# Nanobody replacements at the interface with a polymer-forming cytoskeletal protein

The target was a polymer-forming cytoskeletal protein.

Target sequence: MGKRTDFSKFDKIETVLQPGTVLDGTLKFKKPLKIRGNFSGEIDSEAVLYVDEGAEIKADINARIVIISGRVTGNVTASERIEILSGGKVRGDLIASKVRIADEVEFSGQCRMIKDPETLDIFSAGVDKLKEIARSI

Starting nanobody, numbered sequentially along the chain: QVQLVESGGGLVQAGGSLRLSCAASGFTHRRSLEAWYRQAPGKEREWVAAIFLVTGEKKYADSVKGRFTISRDNAKNTVYLQMNSLKPEDTAVYYCYVHSRGSYWGQGTQVTVSA

Computed backbone of the complex, before any changes:
């Protein structure tokens, strides 16, 4: 049997995937959920997802609101808002009605707010490193 | 190979109706968002409507709320835009947009609303 657990029926933010948790599969939930461990696969929700510092997510994420302080590899789609907080690390595309990216974030991918037809490429850490390499040559 | 094929555009008098279709094929990953955008001559492309496929949530630009309805037929992999009570200012090229580990755009279908 796999490590899969059904979290879809929790009513409030009482569900936390603790550090050391390693899960692979499809995670569905209707109440706010926090991940502090490792997850791979797909995350589908109508609620808020918190990706805490230290969490590593390798998944496509679909939720209403996604708040990221940990590491995410995959595309993030939120119907309302994506926030990447300081220390957050994301590789993949962001799509939402609103996107907020704090200082001290590593982000590589495209960012699209649905009301703005232009797509933005953001390479905060990669751009800085490329500038340093160019100067040293 | 991903394909988005739009249809249903045309010429209609003000107050009339049209239904746009966007048939999708060739996607290998789940689609997360399907949307319609439009671009009038000399203007920037603007968002019209969206459906978030995991939540089923539908959103509309203020200029079209109450007149336009986005919907989809899962069996046909087709997203629709029902446009009622059309106004001359709705005249534009309408583009289908799909997100699925990347952004995909249709080539557009012309909608012209005469006074």
């Amino acid at each position: 049997m796999g490590k899969r657990t059904d979290f879809s029926k929790f009513d409030k933010i009482e569900t936390v995937l603790q550090p050391g948790t390693v899960l692979d599969g499809t995670l569905k939930f209707k109440k706010p959920l926090k991940i502090r461990g490792n997850f791979s696969g797909e995350i589908d929700s109508e609620a808020v997802l918190y990706v805490d510092e230290g969490a590593e997510i390798k998944a496509d994420i679909n939720a209403r609101i996604v708040i990221i302080s940990g590491r995410v590899t995959g595309n993030v789609t939120a119907s309302e808002r994506i926030e990447i907080l300081s220390g957050g690390k994301v590789r993949g595309d962001l799509i939402a009605s609103k996107v907020r990216i704090a200082d001290e974030v590593e982000f590589s991918g495209q960012c699209r707010m649905i009301k703005d037809p232009e797509t933005l490429d953001i390479f905060s850490a990669g751009v800085d490193k490329l500038k340093e390499i160019a100067r040293s040559i | 190979q991903v394909q988005l094929v739009e249809s249903g555009g045309g010429l209609v008098q003000a107050g009339g109706s049209l239904r746009l279709s966007c048939a999708a094929s060739g996607f290998t990953h789940r689609r997360s968002l399907e949307a319609w955008y439009r671009q009038a001559p000399g203007k920037e492309r603007e968002w019209v409507a969206a459906i978030f496929l995991v939540t089923g949530e539908k959103k509309y630009a203020d200029s079209v709320k109450g007149r336009f309805t986005i919907s989809r037929d899962n069996a046909k992999n087709t997203v629709y835009l029902q446009m009622n009570s059309l106004k001359p200012e709705d005249t534009a090229v309408y583009y289908c947009y799909v997100h699925s580990r990347g952004s995909y755009w249709g080539q557009g279908t012309q909608v012209t609303v005469s006074a």

Every structure described here, and every gain, loss or unchanged result, was computed rather than measured.

## CDR1 and CDR3 against the target's strands

The S32Q mutant was a much poorer predicted binder than the starting design. In the binder's CDR1, Ser32 had packed against target Thr77 and hydrogen-bonded to it. Gln32 kept the packing but moved its hydrogen bond to target Asn62, while binder Leu33 gained contact with target Ile114. The longer side chain may have fitted poorly, although these contacts did not explain so large a loss. The starting design remained the current lead.

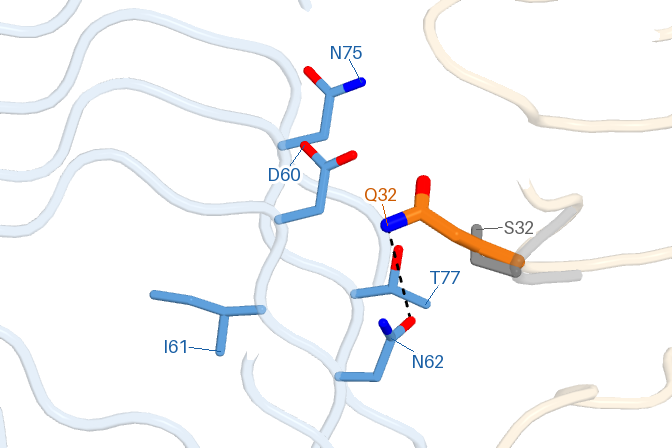
The S32Q replacement near target Asp60, Asn62 and Thr77, with the old side chain in gray, the new one in orange and target residues in blue. Only one of the repeated predictions is pictured each time, with dashes for its possible hydrogen bonds; the text follows the consensus of the predictions, so the two can differ.

H99F, in CDR3, was predicted to improve binding. Binder His99 had rested on target Asn75 and Ile95, and Phe99 retained these contacts while also reaching target Asp93. A less polar ring could suit the aliphatic surface of Ile95, but the contacts alone did not establish the cause of the gain. This mutant became the current lead.

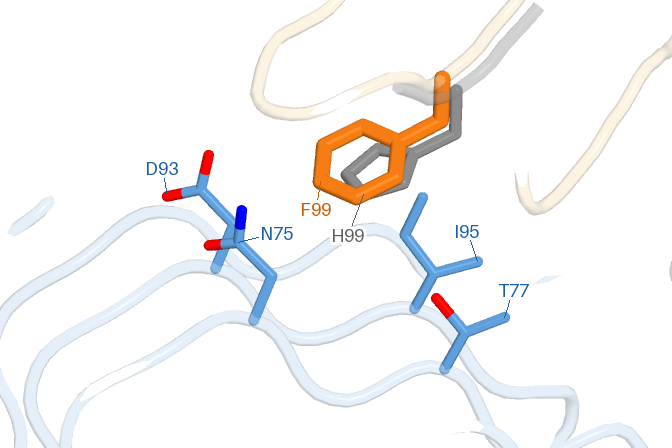
The H99F replacement with target Asn75, Thr77, Asp93 and Ile95.

Together, R30F, S32M and R101T were predicted to destabilize the complex severely. In the current lead, binder Arg30 formed salt bridges with target Glu42 and Asp44, Ser32 hydrogen-bonded to target Thr77, and Arg101 paired with target Asp60. The mutant could not be placed reliably on the target, so its contacts were unknown. Removing positive charge from both CDR1 and CDR3, opposite an acidic surface, was a plausible cause, but no single replacement could be blamed. None was retained.

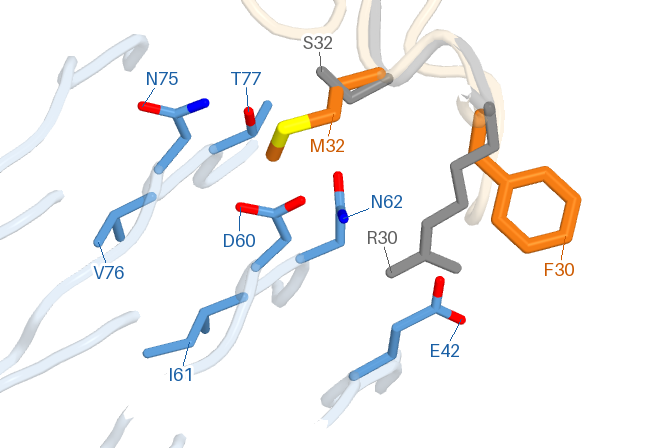
R30F and S32M, with the mutant superimposed on the earlier design's pose, near target Glu42, Asp60, Asn62 and Thr77.

## CDR2 near target Ser79

T55S was predicted to be neutral. Binder Thr55 had lain against target Ser79, whereas Ser55, which lacks the methyl group, touched target Glu46 instead. Framework residue Tyr37 of the binder also lost a hydrogen bond to target Arg112. The rearrangement brought no clear advantage, and the current lead kept Thr55.

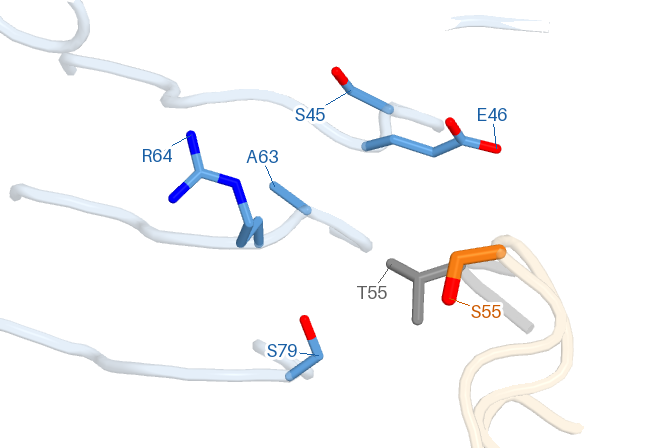
The T55S replacement with target Glu46, Ala63, Arg64 and Ser79.

The predicted effect of E57D was positive. Like the glutamate before it, binder Asp57 packed against target Ser79 and hydrogen-bonded to it. Nearby, binder Thr55 gained contact with target Ala63, while binder Lys59 lost its hydrogen bonds to target Ser97 and the Ser79 backbone. A shorter side chain may have held the same interaction with less conformational freedom, or let CDR2 settle differently. Asp57 was carried forward in the current lead.

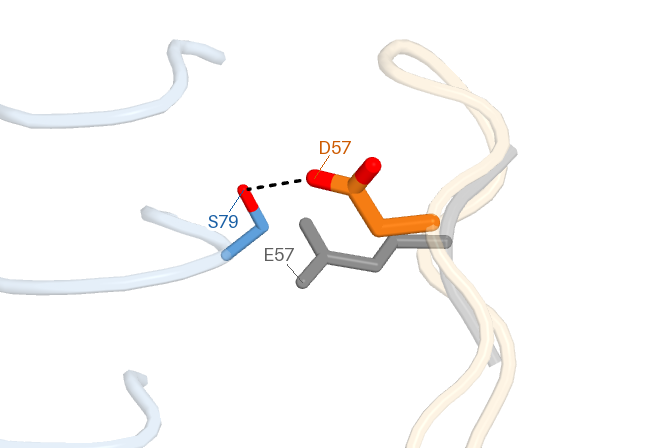
The E57D replacement beside target Ser79.

## CDR1 at the acidic patch

R30V was predicted to be deleterious. Binder Arg30 had formed salt bridges with target Glu42 and Asp44, but the short, uncharged valine made no persistent contact with the target. Elsewhere, binder Leu33 left target Ile95, and binder Tyr97 lost its hold on target Arg112, which hydrogen-bonded to binder Ser103 instead. The result suggested that this acidic patch favored a long, positively charged partner, and Arg30 was kept.

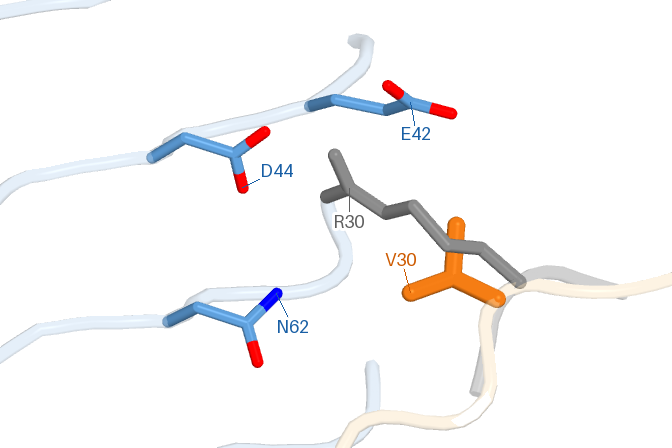
The R30V replacement with target Glu42, Asp44 and Asn62.

## CDR2 and CDR3 around target Ile95 and Ile114

The mutant combining A50V, D57E and Y97I was predicted to impair binding strongly. In the binder's CDR2, Val50 packed against target Ile114, which Ala50 had only grazed. Glu57 kept the hydrogen bond to target Ser79 but not the packing, and binder Lys59 recovered its earlier hydrogen bonds. In CDR3, Tyr97 had contacted target Ile95 and Arg112 and hydrogen-bonded to the latter, whereas Ile97 made no lasting contact. Binder Phe99 also withdrew from target Asn75 and Asp93.

Loosening of CDR3 may have contributed, as may the reversal of the favorable E57D replacement, but the effects could not be separated. The current lead was unchanged.

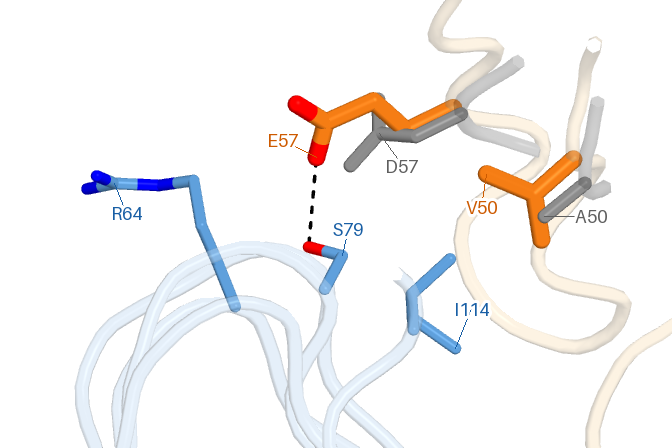
The D57E and A50V replacements with target Arg64, Ser79 and Ile114.

F52L was predicted to be highly deleterious. The ring of binder Phe52, in CDR2, had covered target Thr77, Ala78, Ser79 and Ile114. With leucine in its place, no dependable binding arrangement emerged. Leucine is also hydrophobic, so the size and flat shape of the phenyl ring probably mattered, and Phe52 was retained.

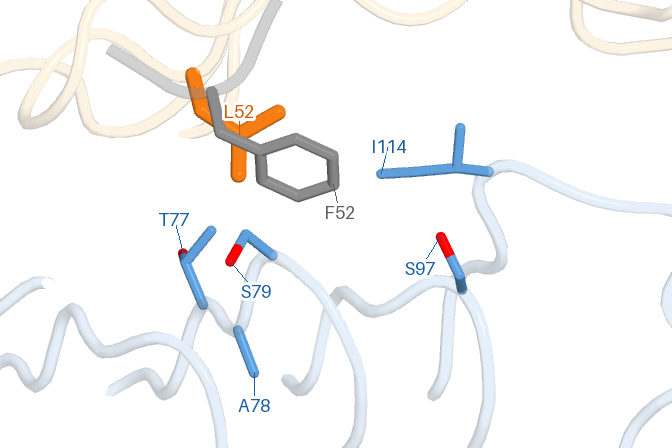
The F52L replacement with target Thr77, Ala78, Ser79 and Ile114.

A mutant carrying F52W, Y97F and R101G was a poorer predicted binder than the current lead. Binder Trp52 stayed on target Ala78, Ser79 and Ile114 and added a hydrogen bond to the Ala78 backbone, but it lost contact with Thr77. Binder Phe97, lacking the tyrosine hydroxyl, kept target Ile95 but no longer engaged Arg112. Binder Gly101 gave up the salt bridge to target Asp60 and only brushed Asn75. The lost interactions may have outweighed the new hydrogen bond, although the share of each replacement was unknown. All three were discarded.

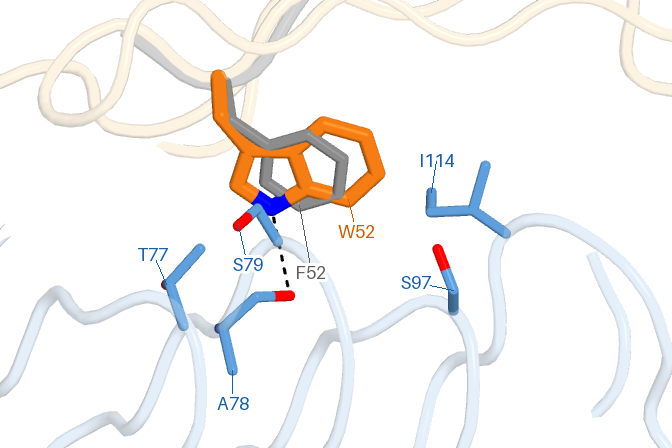
The F52W replacement with target Thr77, Ala78, Ser79 and Ile114.

## CDR3 near target Asp60 and Asp93

For R101Y, the predicted effect was negligible. Binder Tyr101 exchanged the arginine's salt bridge with target Asp60 for a hydrogen bond and packing against the same residue. Target Arg112 again switched partners, from binder Tyr97 to Ser103. A neutral hydrogen-bond donor thus appeared able to substitute for the charge here, but the current lead kept Arg101.

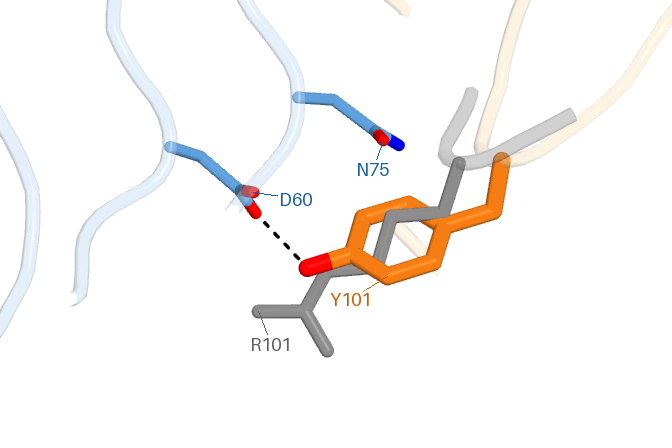
The R101Y replacement with target Asp60 and Asn75.

F99N was predicted to leave binding essentially unchanged. Binder Phe99 had spanned target Asn75, Asp93 and Ile95, whereas the smaller Asn99 touched only Ile95. In the framework, binder Tyr37 gained contact with target Pro117. That contact may have compensated, but the result also cautioned against treating coverage or hydrophobicity at position 99 as decisive. Phe99 stayed in the current lead.

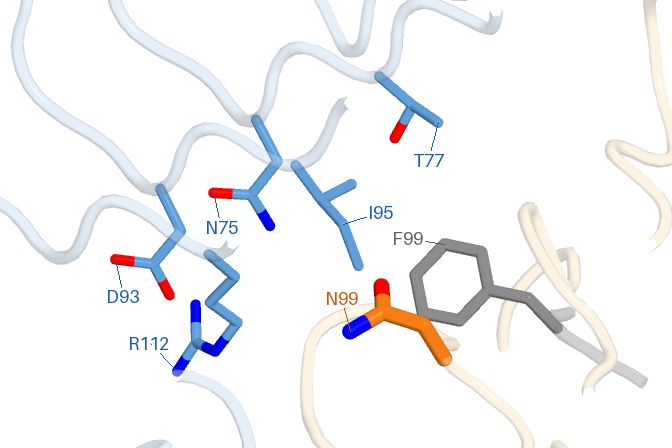
The F99N replacement with target Asn75, Asp93, Ile95 and Arg112.

## Contacts across the three CDRs

The combination of S32N, T55V and F99Y was predicted to stabilize the complex. Binder Asn32 still packed against target Thr77, but its amide hydrogen-bonded to target Asp60 and Asn62 in place of the serine's bond to Thr77. Binder Val55 kept contact with target Ala63 and left Ser79. Binder Tyr99 preserved the ring's packing on target Asn75, Asp93 and Ile95 and added hydrogen bonds to Asn75 and Asp93.

Salt bridges shifted as well. Binder Arg30 took over target Asp60 from Arg101, binder Asp57 paired with target Arg64, and binder Lys59 paired with target Glu80. Binder Leu33 lost contact with target Ile95. The richer polar network was a plausible source of the gain, which could not be credited to any one replacement. All three entered the current lead.

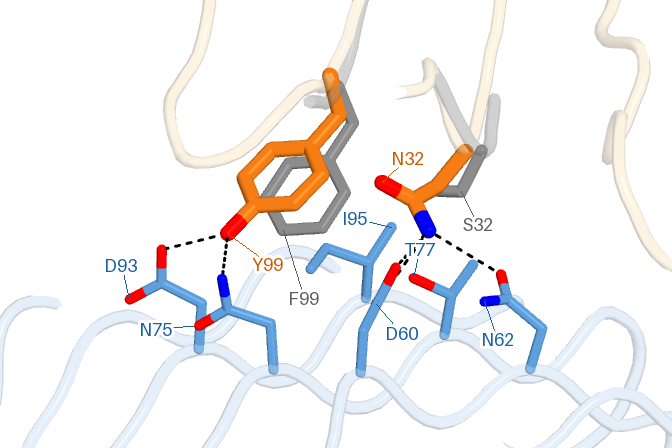
The F99Y and S32N replacements with target Asp60, Asn62, Asn75, Thr77, Asp93 and Ile95.

## CDR3 along target Asn75, Ile95 and Arg112

S103N had a neutral predicted effect. Binder Ser103 had made only marginal contact with target Arg112, while Asn103 formed a hydrogen bond to target Gln110. Binder Lys59 also gained contact with target Ile114. A hydrogen bond at the edge of an interface competes with water, which may explain why it added little. The replacement was not adopted.

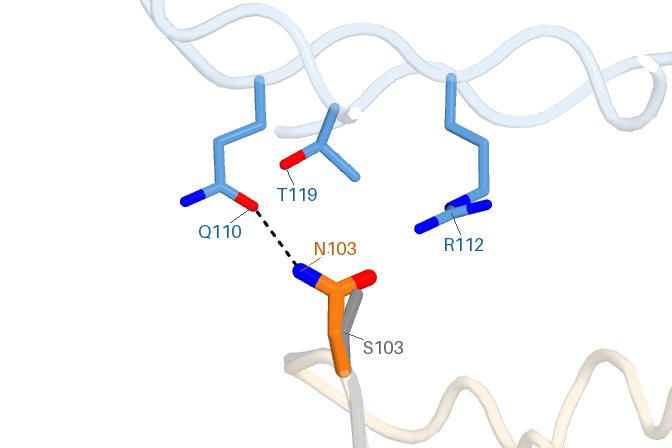
The S103N replacement with target Gln110, Arg112 and Thr119.

Y99T was predicted to impair binding markedly. Binder Thr99 touched only target Ile95, losing both the packing and the hydrogen bonds that Tyr99 had made with target Asn75 and Asp93. Binder Tyr37 also lost its hydrogen bond to the backbone of target Ile114. Threonine has a hydroxyl too, but it was probably too short to reach the tyrosine's partners. Tyr99 was kept.

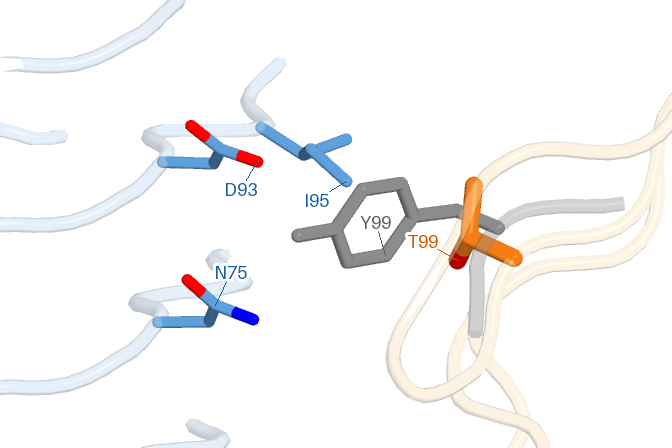
The Y99T replacement with target Asn75, Asp93 and Ile95.

The predicted effect of Y99M was strongly negative. Binder Met99 packed against target Asn75, Asp93 and Ile95, as Tyr99 had, but made no hydrogen bonds to them. Packing shifted around binder Asn32, Leu33 and Tyr97. The binder also lost the Tyr37 bond to the target's Ile114 backbone and the Asp57 salt bridge with target Arg64. Touching the same residues was evidently insufficient, which suggested that the tyrosine's hydrogen bonds helped hold the wider interface in place. The current lead was retained.

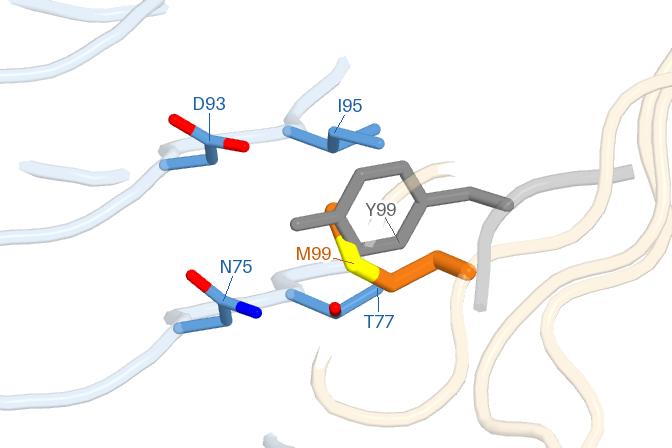
The Y99M replacement with target Asn75, Thr77, Asp93 and Ile95.

## The assembled interface

The best design carried S32N, T55V, E57D and H99Y relative to the start. It was a far better predicted binder than the starting nanobody, and its interface was modelled with confidence.

Final nanobody: QVQLVESGGGLVQAGGSLRLSCAASGFTHRRNLEAWYRQAPGKEREWVAAIFLVVGDKKYADSVKGRFTISRDNAKNTVYLQMNSLKPEDTAVYYCYVYSRGSYWGQGTQVTVSA

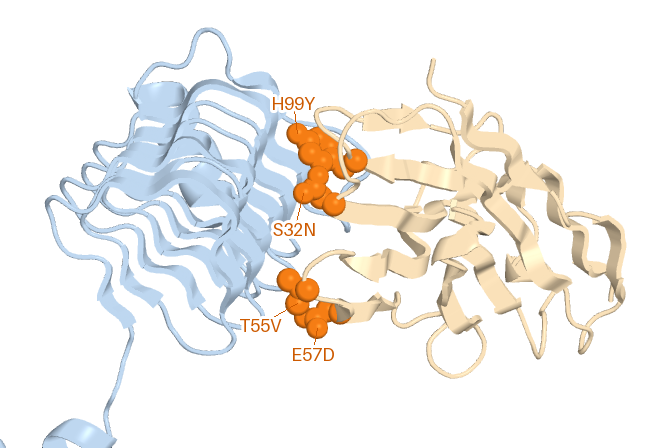
The final complex, with the target in pale blue, the binder in pale orange and side chains that differ from the start as orange spheres.

## What the target favored

The predictions favored aromatic side chains on the target's strands and adjoining loops, surrounded by matched polar groups. Single replacements gave the clearest support to three binder residues. Phe52 supplied a flat ring over target Thr77 to Ser79 and Ile114. Tyr99 combined packing on target Ile95 with hydrogen bonds to Asn75 and Asp93. Arg30 provided a long, cationic side chain for target Glu42, Asp44 and Asp60.

At binder position 57, aspartate was preferred to glutamate beside target Ser79. Asn32, facing target Asp60 and Asn62, and Val55, on target Ala63, were favored only as part of a combination. The modelled interface also included binder Tyr97 at target Arg112, Lys59 at Glu80, Val54 on Asp44 and Asn62, and framework Tyr37 and Trp47 around Ile114. Binder positions 55, 101 and 103 each tolerated a single replacement without predicted benefit.

The predictions argued against leucine at binder position 52, valine at 30, glutamine at 32, and threonine or methionine in place of Tyr99. They also disfavored every combined mutant that removed Tyr97 or both interface arginines, and they did not reliably reward an added contact in itself.